# Side-chain replacements in a minibinder against a DUF1499 domain-containing protein

The surface covered by the binder combined aromatic and aliphatic loop residues with a helix face rich in arginine and lysine. It belonged to a DUF1499 domain-containing protein from a Pseudomonadota bacterium. Every structure and binding outcome described here was computed, not measured.

Target sequence: MTRIPPLVTHTIRPNYVCSQKDTSRFHYIDPLPCGEVPELTFARVRTELLQMPRTVILEATDEYLHVLCRSLIFRFPDDLKCLLCEREGVIHVGSSSRYGFYDLGVNRRRVDKLRRRLQAS

Starting binder, 76 residues: QSLKERMEKAKKEMEANGEFEKEELSPEEKALFESLFNKALSQADEMEQFEEAKNFDPKQFIRNLIAEAKEDVADQ

Modelled complex:
Amino acid sequence: MTRIPPLVTHTIRPNYVCSQKDTSRFHYIDPLPCGEVPELTFARVRTELLQMPRTVILEATDEYLHVLCRSLIFRFPDDLKCLLCEREGVIHVGSSSRYGFYDLGVNRRRVDKLRRRLQAS
Amino acid sequence: QSLKERMEKAKKEMEANGEFEKEELSPEEKALFESLFNKALSQADEMEQFEEAKNFDPKQFIRNLIAEAKEDVADQ
């Protein structure tokens, strides 16, 4: 794949975070580090997400992951997408709610939980 | 009554009837719950404009926030 797909649709709603560079400062979140063995780290991202409650994989390749997630607060699903970018040495992430206006920080906290889990190896 | 007023009333009623004591929240869980509740209050007018607000149950929403706070703290 020679073009990086957008991980979220950009809106003014405070219901998503994204690590891609065209993301506003308000919605920005740091990407995940891909470590010395990027493929292994990306496989760990998949494993850690599946251990988190209420997640379902919609699509998974060696470089891309799309899962549906739900918080205990809201009935509608959130989309979490991860993209391995070996050239940049990171795993880009985007986590966004499908509906509503304000996610109460659910999407940011989800990415922060994933980051902590990857670090706790 | 606005959504904000209904949320505030529900919280006061649950505090008064001991429902928060039944949850046995740690100081960290309580702090996270309060943060989530205050964030929801600050956006209540915008939240009221969405279809979900038509069937909003303030006490159940508060219980969901408590559950989220417990899960988040446990994941730390």

The binder's third helix lay against target Phe101, Tyr102 and Leu104. Its fourth helix covered target Leu72 and Ile73 and extended acidic side chains toward the basic face. Each round was compared with the baseline, the best design up to that point. Replaced residues always belong to the binder.

## Round 1: asparagine in place of Asp72, threonine in place of Asp75

In the fourth helix, Asp72 formed salt bridges with target Arg109 and Lys113, and Asp75 with target Arg116 and Arg117. Predicted affinity was much lower with the two replacements, and the baseline stayed. No reliable binding arrangement emerged, plausibly because two negative charges facing the basic helix had been removed.

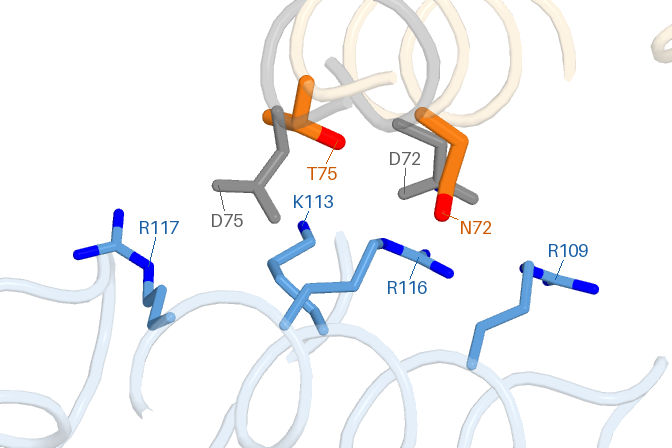
Asn72 and Thr75 near target Arg109, Lys113, Arg116 and Arg117, with old side chains gray, new ones orange and target residues blue. These views use one predicted model apiece and draw its polar contacts as dashes; the text goes by what most predictions agree on, which may be fewer bonds.

## Round 2: leucine in place of Glu46

Glu46, in the third helix, rested against target Phe101. The replacement left predicted affinity essentially unchanged and was not kept. Leucine touched the same ring, suggesting that this contact did not need a charge.

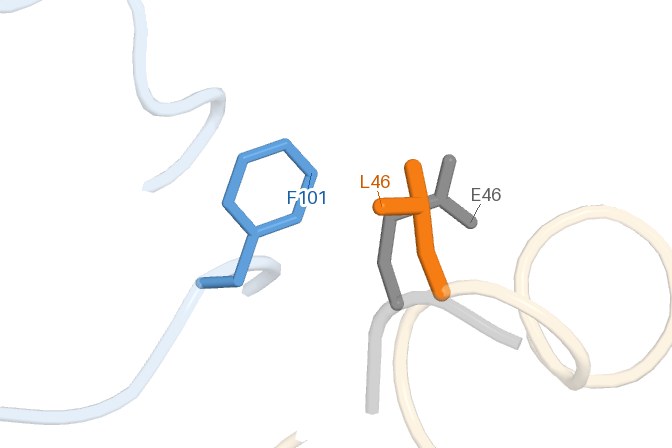
Leucine in place of Glu46, beside target Phe101.

## Round 3: glutamine in place of Leu65, methionine in place of Glu68, tyrosine in place of Asp72, glutamate in place of Asp75

Leu65 and Glu68 both touched target Ile73. Glu68 also hydrogen-bonded to the backbone of target Leu72 and paired with Arg109, while the two aspartates met the basic helix. The set was predicted to weaken binding and was dropped. The complex could not be modelled with confidence. Lost charge or poorer nonpolar packing could have been responsible.

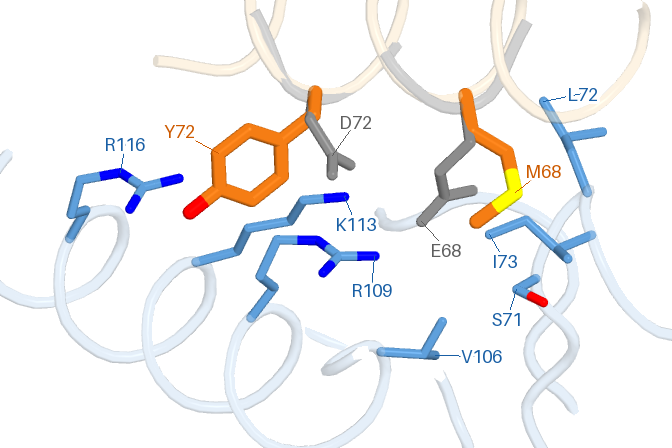
Met68 and Tyr72, overlaid on the earlier pose, near target Leu72, Ile73, Arg109 and Lys113.

## Round 4: serine in place of Ala40, glutamate in place of Asp72

Ala40, in the third helix, contacted target Leu104, and Asp72 bridged target Arg109 and Lys113. This pair was expected to reduce affinity, so the baseline stood. Serine still touched Leu104, Glu72 paired with target Arg116 instead, and binder Asn64 gained a hydrogen bond to the target Ile73 backbone. Either the redirected salt bridge or a hydroxyl beside leucine may have been costly.

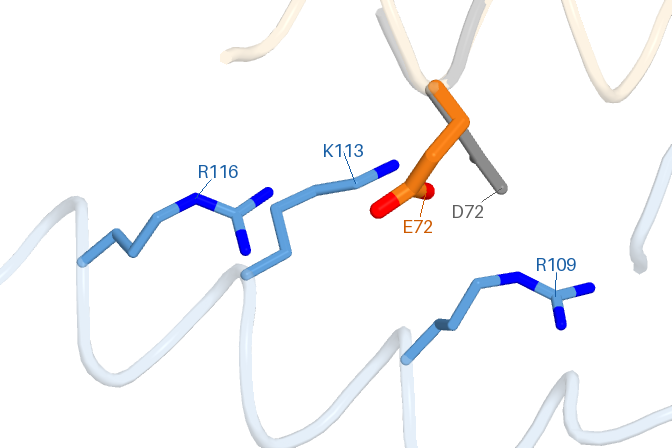
Glutamate in place of Asp72, with target Arg109, Lys113 and Arg116.

## Round 5: leucine in place of Glu68, glutamine in place of Asp75

Glu68 linked target Leu72, Ile73 and Arg109, while Asp75 paired with target Arg116 and Arg117. Predicted affinity was far lower, and neither replacement was retained. The variant had no dependable placement on the target. As in round 1, two acids facing the basic surface had gone together.

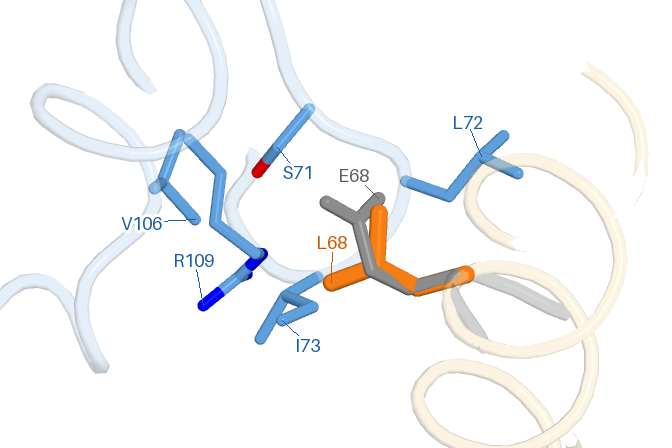
Leu68, overlaid on the earlier pose, near target Leu72, Ile73 and Arg109.

## Round 6: tyrosine in place of Glu68

Glu68 supplied a hydrogen bond to the target Leu72 backbone and a salt bridge to target Arg109. With tyrosine, predicted affinity was about the same, and the baseline did not change. The ring lay against target Ser71, Ile73 and Val106. Binder Leu32 reached target Arg109, and binder Asp75 traded target Arg116 for Lys113 as a salt-bridge partner. Added packing apparently offset the lost polar bonds.

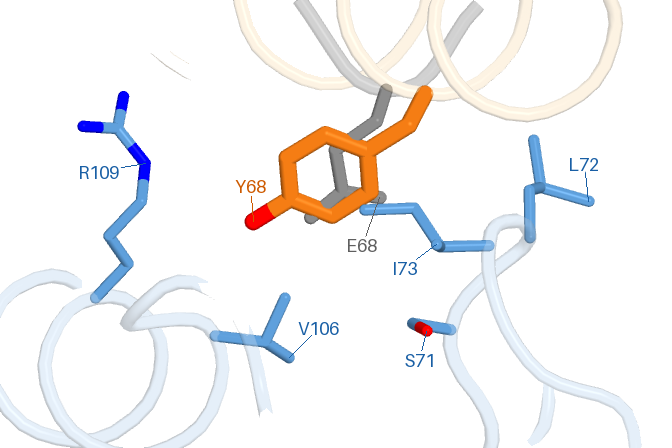
Tyrosine in place of Glu68, among target Ser71, Ile73, Val106 and Arg109.

## Round 7: tyrosine in place of Lys39, proline in place of Gln43, tyrosine in place of Glu71, glutamine in place of Asp75

Lys39 and Gln43, in the third helix, lay against target Tyr102. Glu71 paired with target Arg54, and Asp75 with Arg116 and Arg117. The combination was predicted to weaken binding greatly and was discarded. Its position on the target was uncertain. Proline tends to disrupt helices, and two acids were also lost, so no single cause could be assigned.

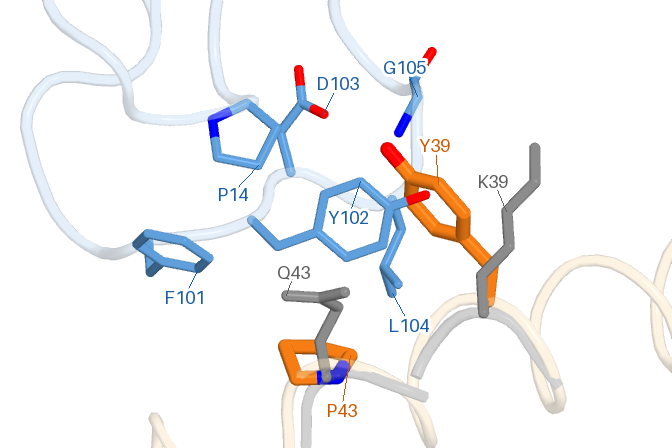
Tyr39 and Pro43, overlaid on the earlier pose, near target Phe101, Tyr102 and Leu104.

## Round 8: glycine in place of Asp75

Near the binder's C-terminus, Asp75 touched target Lys113 and formed salt bridges with Arg116 and Arg117. This one replacement was expected to reduce affinity sharply, and aspartate stayed. No credible complex was obtained. Glycine probably removed an electrostatic anchor and may also have loosened the helix end. Losing Asp75 could therefore have contributed to the earlier declines involving it.

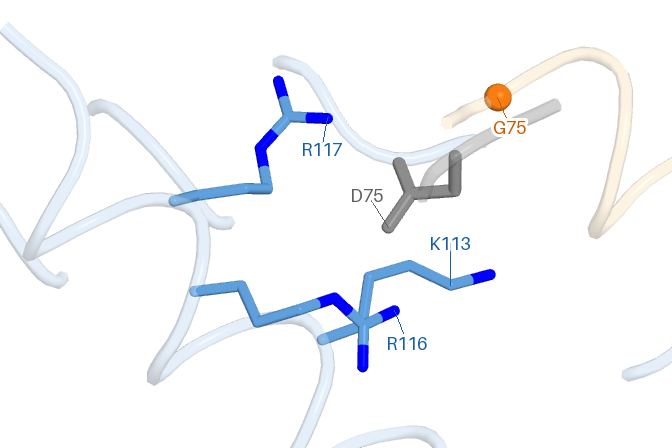
Glycine in place of Asp75, facing target Lys113, Arg116 and Arg117.

## Round 9: glutamate in place of Ala40, threonine in place of Leu65

Ala40 and Leu65 made nonpolar contacts with target Leu104 and Ile73, respectively. The variant had much lower predicted affinity and was set aside. Its binding geometry remained unresolved. A charge beside Leu104 and a shorter, more polar side chain beside Ile73 may both have suited these hydrophobic partners poorly.

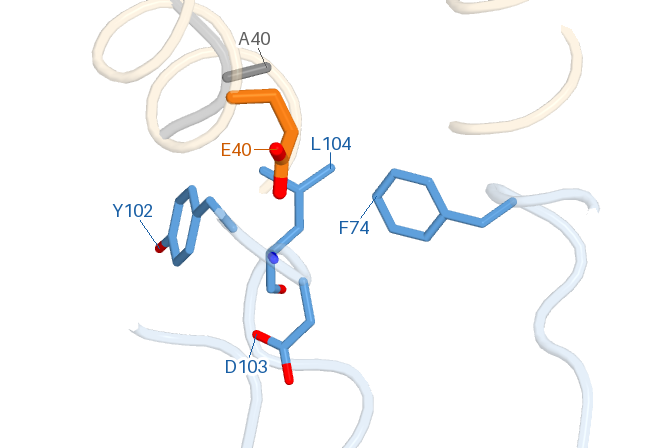
Glu40, overlaid on the earlier pose, near target Phe74, Tyr102 and Leu104.

## Round 10: leucine in place of Glu52, tryptophan in place of Glu71

Glu52, in a loop, only grazed target Phe76 and Tyr99. Glu71, in the fourth helix, paired with target Arg54 and touched Leu72. Together the replacements were predicted to weaken binding severely, and the baseline was kept. No trustworthy arrangement was found. Loss of the Arg54 salt bridge was a plausible cause, though it was not isolated.

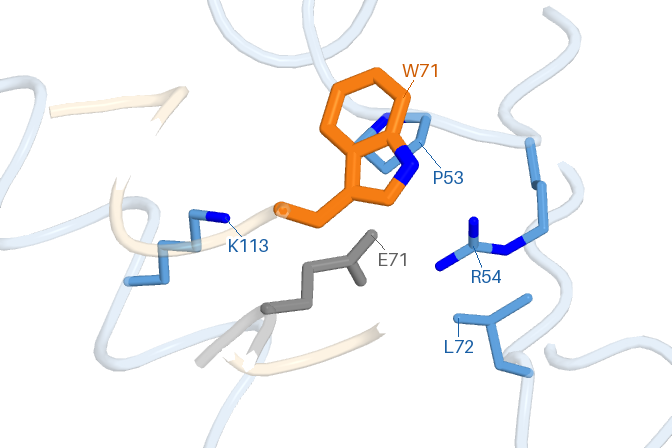
Tryptophan in place of Glu71, near target Pro53, Arg54 and Leu72.

## Round 11: valine in place of Lys39, lysine in place of Ala40, alanine in place of Phe61, glutamine in place of Asp72

Lys39 touched target Tyr102, Ala40 and Phe61 met target Leu104, and Asp72 paired with target Arg109 and Lys113. Predicted affinity fell far below that of the baseline, which remained. The model gave no firm interface. Removing an aromatic ring near Leu104, placing a charge there and neutralizing an acid could each have contributed.

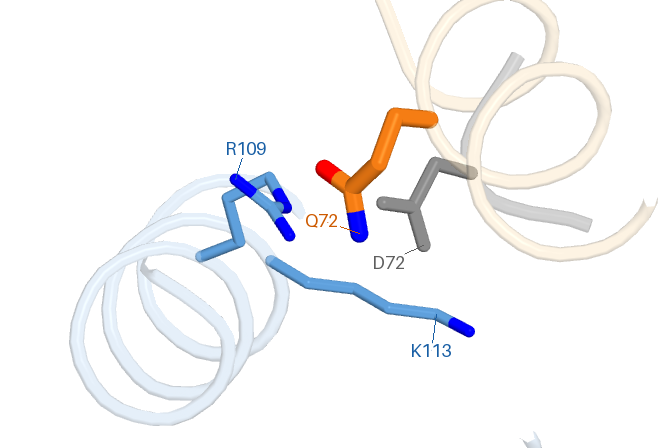
Glutamine in place of Asp72, with target Arg109 and Lys113.

## Round 12: lysine in place of Leu36, arginine in place of Glu71

Leu36, in the third helix, brushed target Leu104 and Arg109, and Glu71 paired with target Arg54. A large reduction in affinity was expected, and both replacements were dropped. The binder could not be placed reliably. Both new side chains brought positive charge near target arginines, making repulsion a likely explanation.

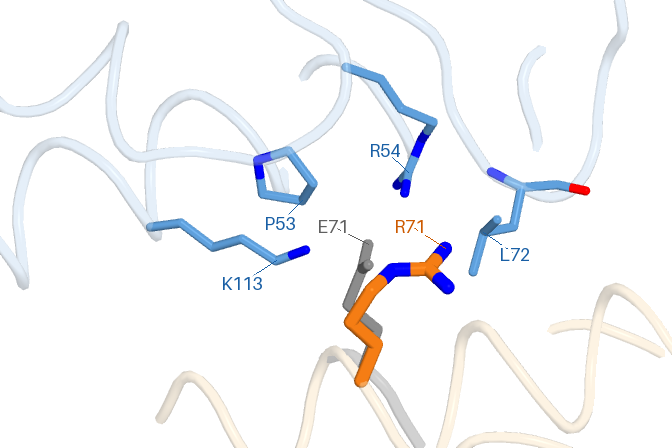
Arg71, overlaid on the earlier pose, near target Arg54, Leu72 and Lys113.

## Round 13: leucine in place of Glu46, tyrosine in place of Phe50

Both third-helix residues contacted target Phe101, and Phe50 also touched target Arg13. Predicted affinity was higher, and this variant became the baseline. Leu46 and Tyr50 kept those contacts, Tyr50 additionally reached target Gly100, and binder Glu52 gained a hydrogen bond to the Phe101 backbone. Since leucine alone had made little difference, tyrosine probably mattered, by itself or together with Leu46.

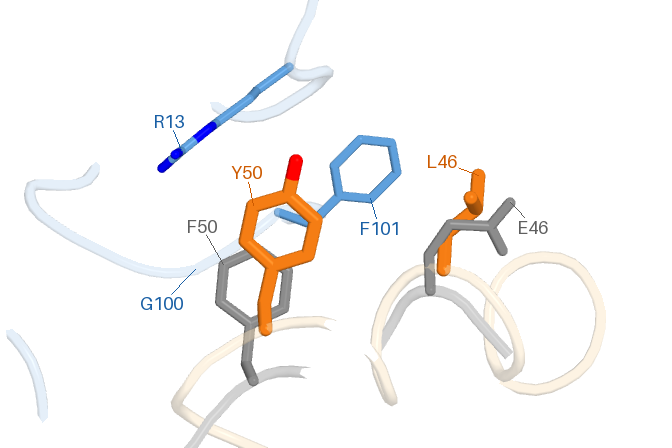
Leu46 and Tyr50 beside target Arg13, Gly100 and Phe101.

## Round 14: arginine in place of Ala40, tryptophan in place of Met47, leucine in place of Tyr50, glutamine in place of Glu52

Ala40 touched target Leu104, and Met47 lay at the edge of target Tyr102. Tyr50 and Glu52 both engaged target Gly100 and Phe101. These replacements were predicted to weaken binding substantially and were not adopted. No convincing complex resulted. Crowding by arginine or tryptophan and loss of the tyrosine ring were all possible causes.

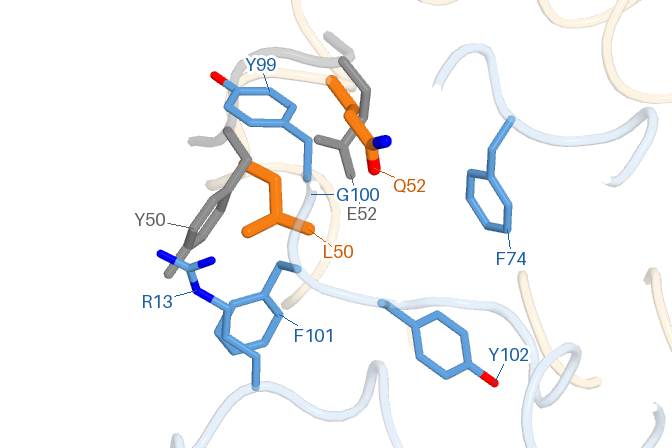
Leu50 and Gln52 near target Arg13, Gly100 and Phe101.

## Round 15: serine in place of Asn17, phenylalanine in place of Leu32, methionine in place of Glu34, tyrosine in place of Glu68

Asn17, in the first helix, and Leu32 and Glu34, in the third, had no consistent target contact. Glu68 still engaged target Leu72, Ile73 and Arg109. The set was expected to enhance affinity, and all four replacements were carried forward.

Phe32 lay against target Arg109, and Tyr68 against Ser71, Ile73 and Val106, while Ser17 and Met34 made no lasting contact. Binder Asp75 again traded target Arg116 for Lys113, and the Ala40 contact and Glu52 hydrogen bond were lost. Tyr68 alone had been neutral on the earlier baseline, so Phe32 may have helped, as aromatic rings pack well against arginine. Its contribution was not tested separately.

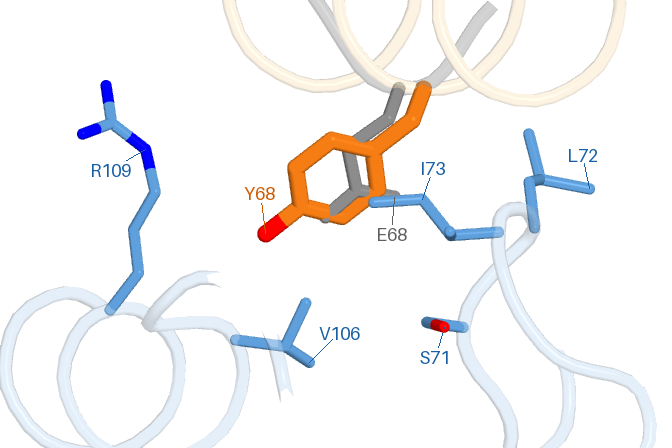
Tyrosine in place of Glu68, with target Ser71, Ile73, Val106 and Arg109.

## Round 16: glutamate in place of Lys39

Lys39 rested against target Tyr102. Glutamate gave a much lower predicted affinity, and the baseline held. The new side chain made only marginal contact with the ring. It seemingly gave up lysine's packing without gaining a bond in return, although that hardly explained the size of the drop.

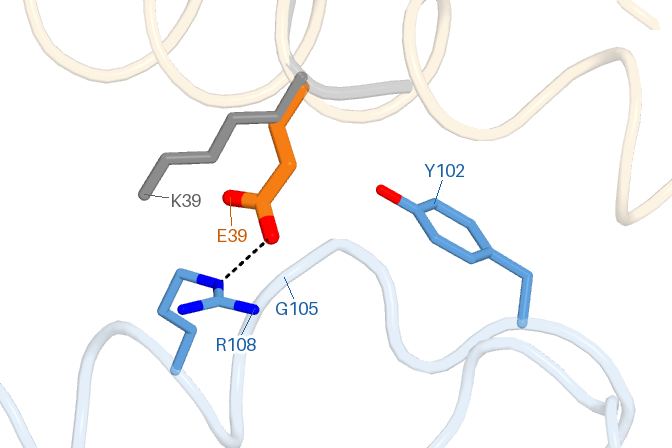
Glutamate in place of Lys39 near target Tyr102, Gly105 and Arg108, with the old binder overlaid on the new pose.

## Round 17: methionine in place of Gln43, glutamate in place of Asp72

Gln43 touched target Tyr102, and Asp72 now paired only with target Arg109. The pair was predicted to strengthen binding and formed the new baseline. Met43 contacted both target Phe101 and Tyr102, a good chemical match for its flexible nonpolar chain. Glu72 paired with target Lys113, and binder Tyr68 gained packing and a hydrogen bond with target Arg109. Glu72 had accompanied a decline in round 4, so its effect may have depended on its neighbors, or Met43 may have supplied the gain.

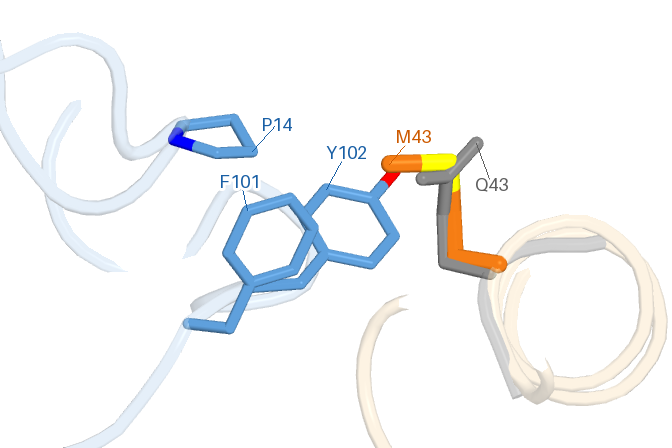
Methionine in place of Gln43, near target Pro14, Phe101 and Tyr102.

## Round 18: aspartate in place of Lys39

Lys39 still lay against target Tyr102. Aspartate was expected to enhance affinity and was retained. It hydrogen-bonded to Tyr102 and packed against both that residue and target Leu104. Given the result with glutamate, negative charge alone was an unlikely explanation. The shorter chain probably positioned its carboxylate better, although the two acids were tested on different baselines.

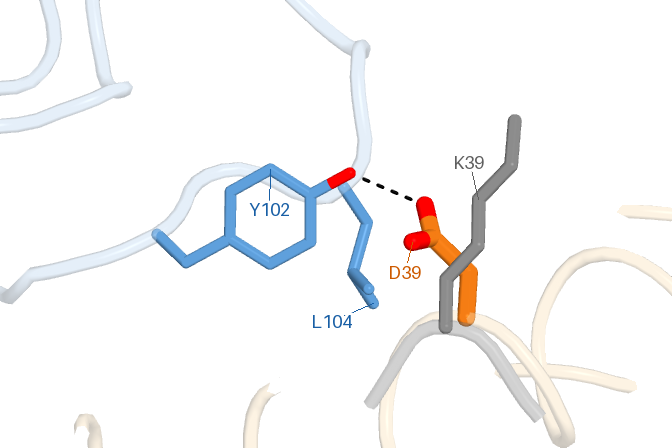
Aspartate in place of Lys39, beside target Tyr102 and Leu104.

## The final design and what the target favored

The round 18 design was the best overall, with a confidently modelled interface and far higher predicted affinity than the starting binder.

Final sequence: QSLKERMEKAKKEMEASGEFEKEELSPEEKAFFMSLFNDALSMADLMEQYEEAKNFDPKQFIRNLIAYAKEEVADQ

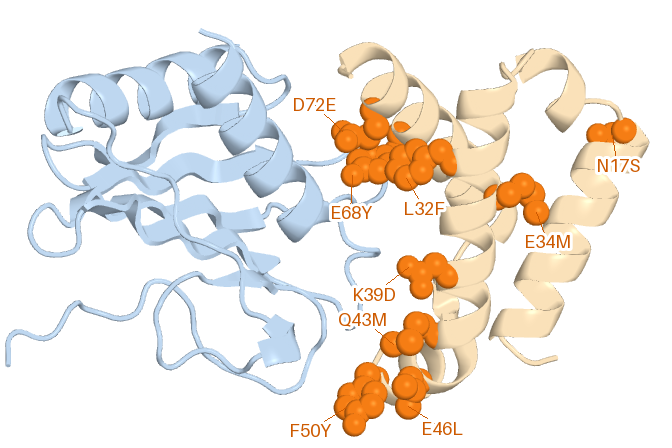
The final complex, with the target pale blue, the binder pale orange and side chains that differ from the start as orange spheres.

The predictions favored acids opposite the target's basic residues: binder Glu71 at Arg54, Glu72 at Lys113, and Asp75 at Lys113 and Arg117. The evidence was clearest for Asp75, the only one of these positions changed alone.

Elsewhere they favored mostly nonpolar and aromatic packing. Binder Met43, Leu46 and Tyr50 covered target Tyr102 and Phe101, with binder Glu51 hydrogen-bonded to the Phe101 backbone. Binder Phe61, Asn64, Leu65 and Ala67 covered the patch formed by target Leu72, Ile73 and Leu104. Binder Phe32 and Tyr68 both met target Arg109, and position 39 was best served by a short aspartate bonded to target Tyr102.

The predictions argued against glycine at binder position 75 and glutamate at 39. With less certainty, because these replacements came in groups, they also disfavored removing the acids at 71 and 72, adding positive charge near target arginines, placing polar or bulky residues at 40, and shrinking the hydrophobic side chains at 61 and 65.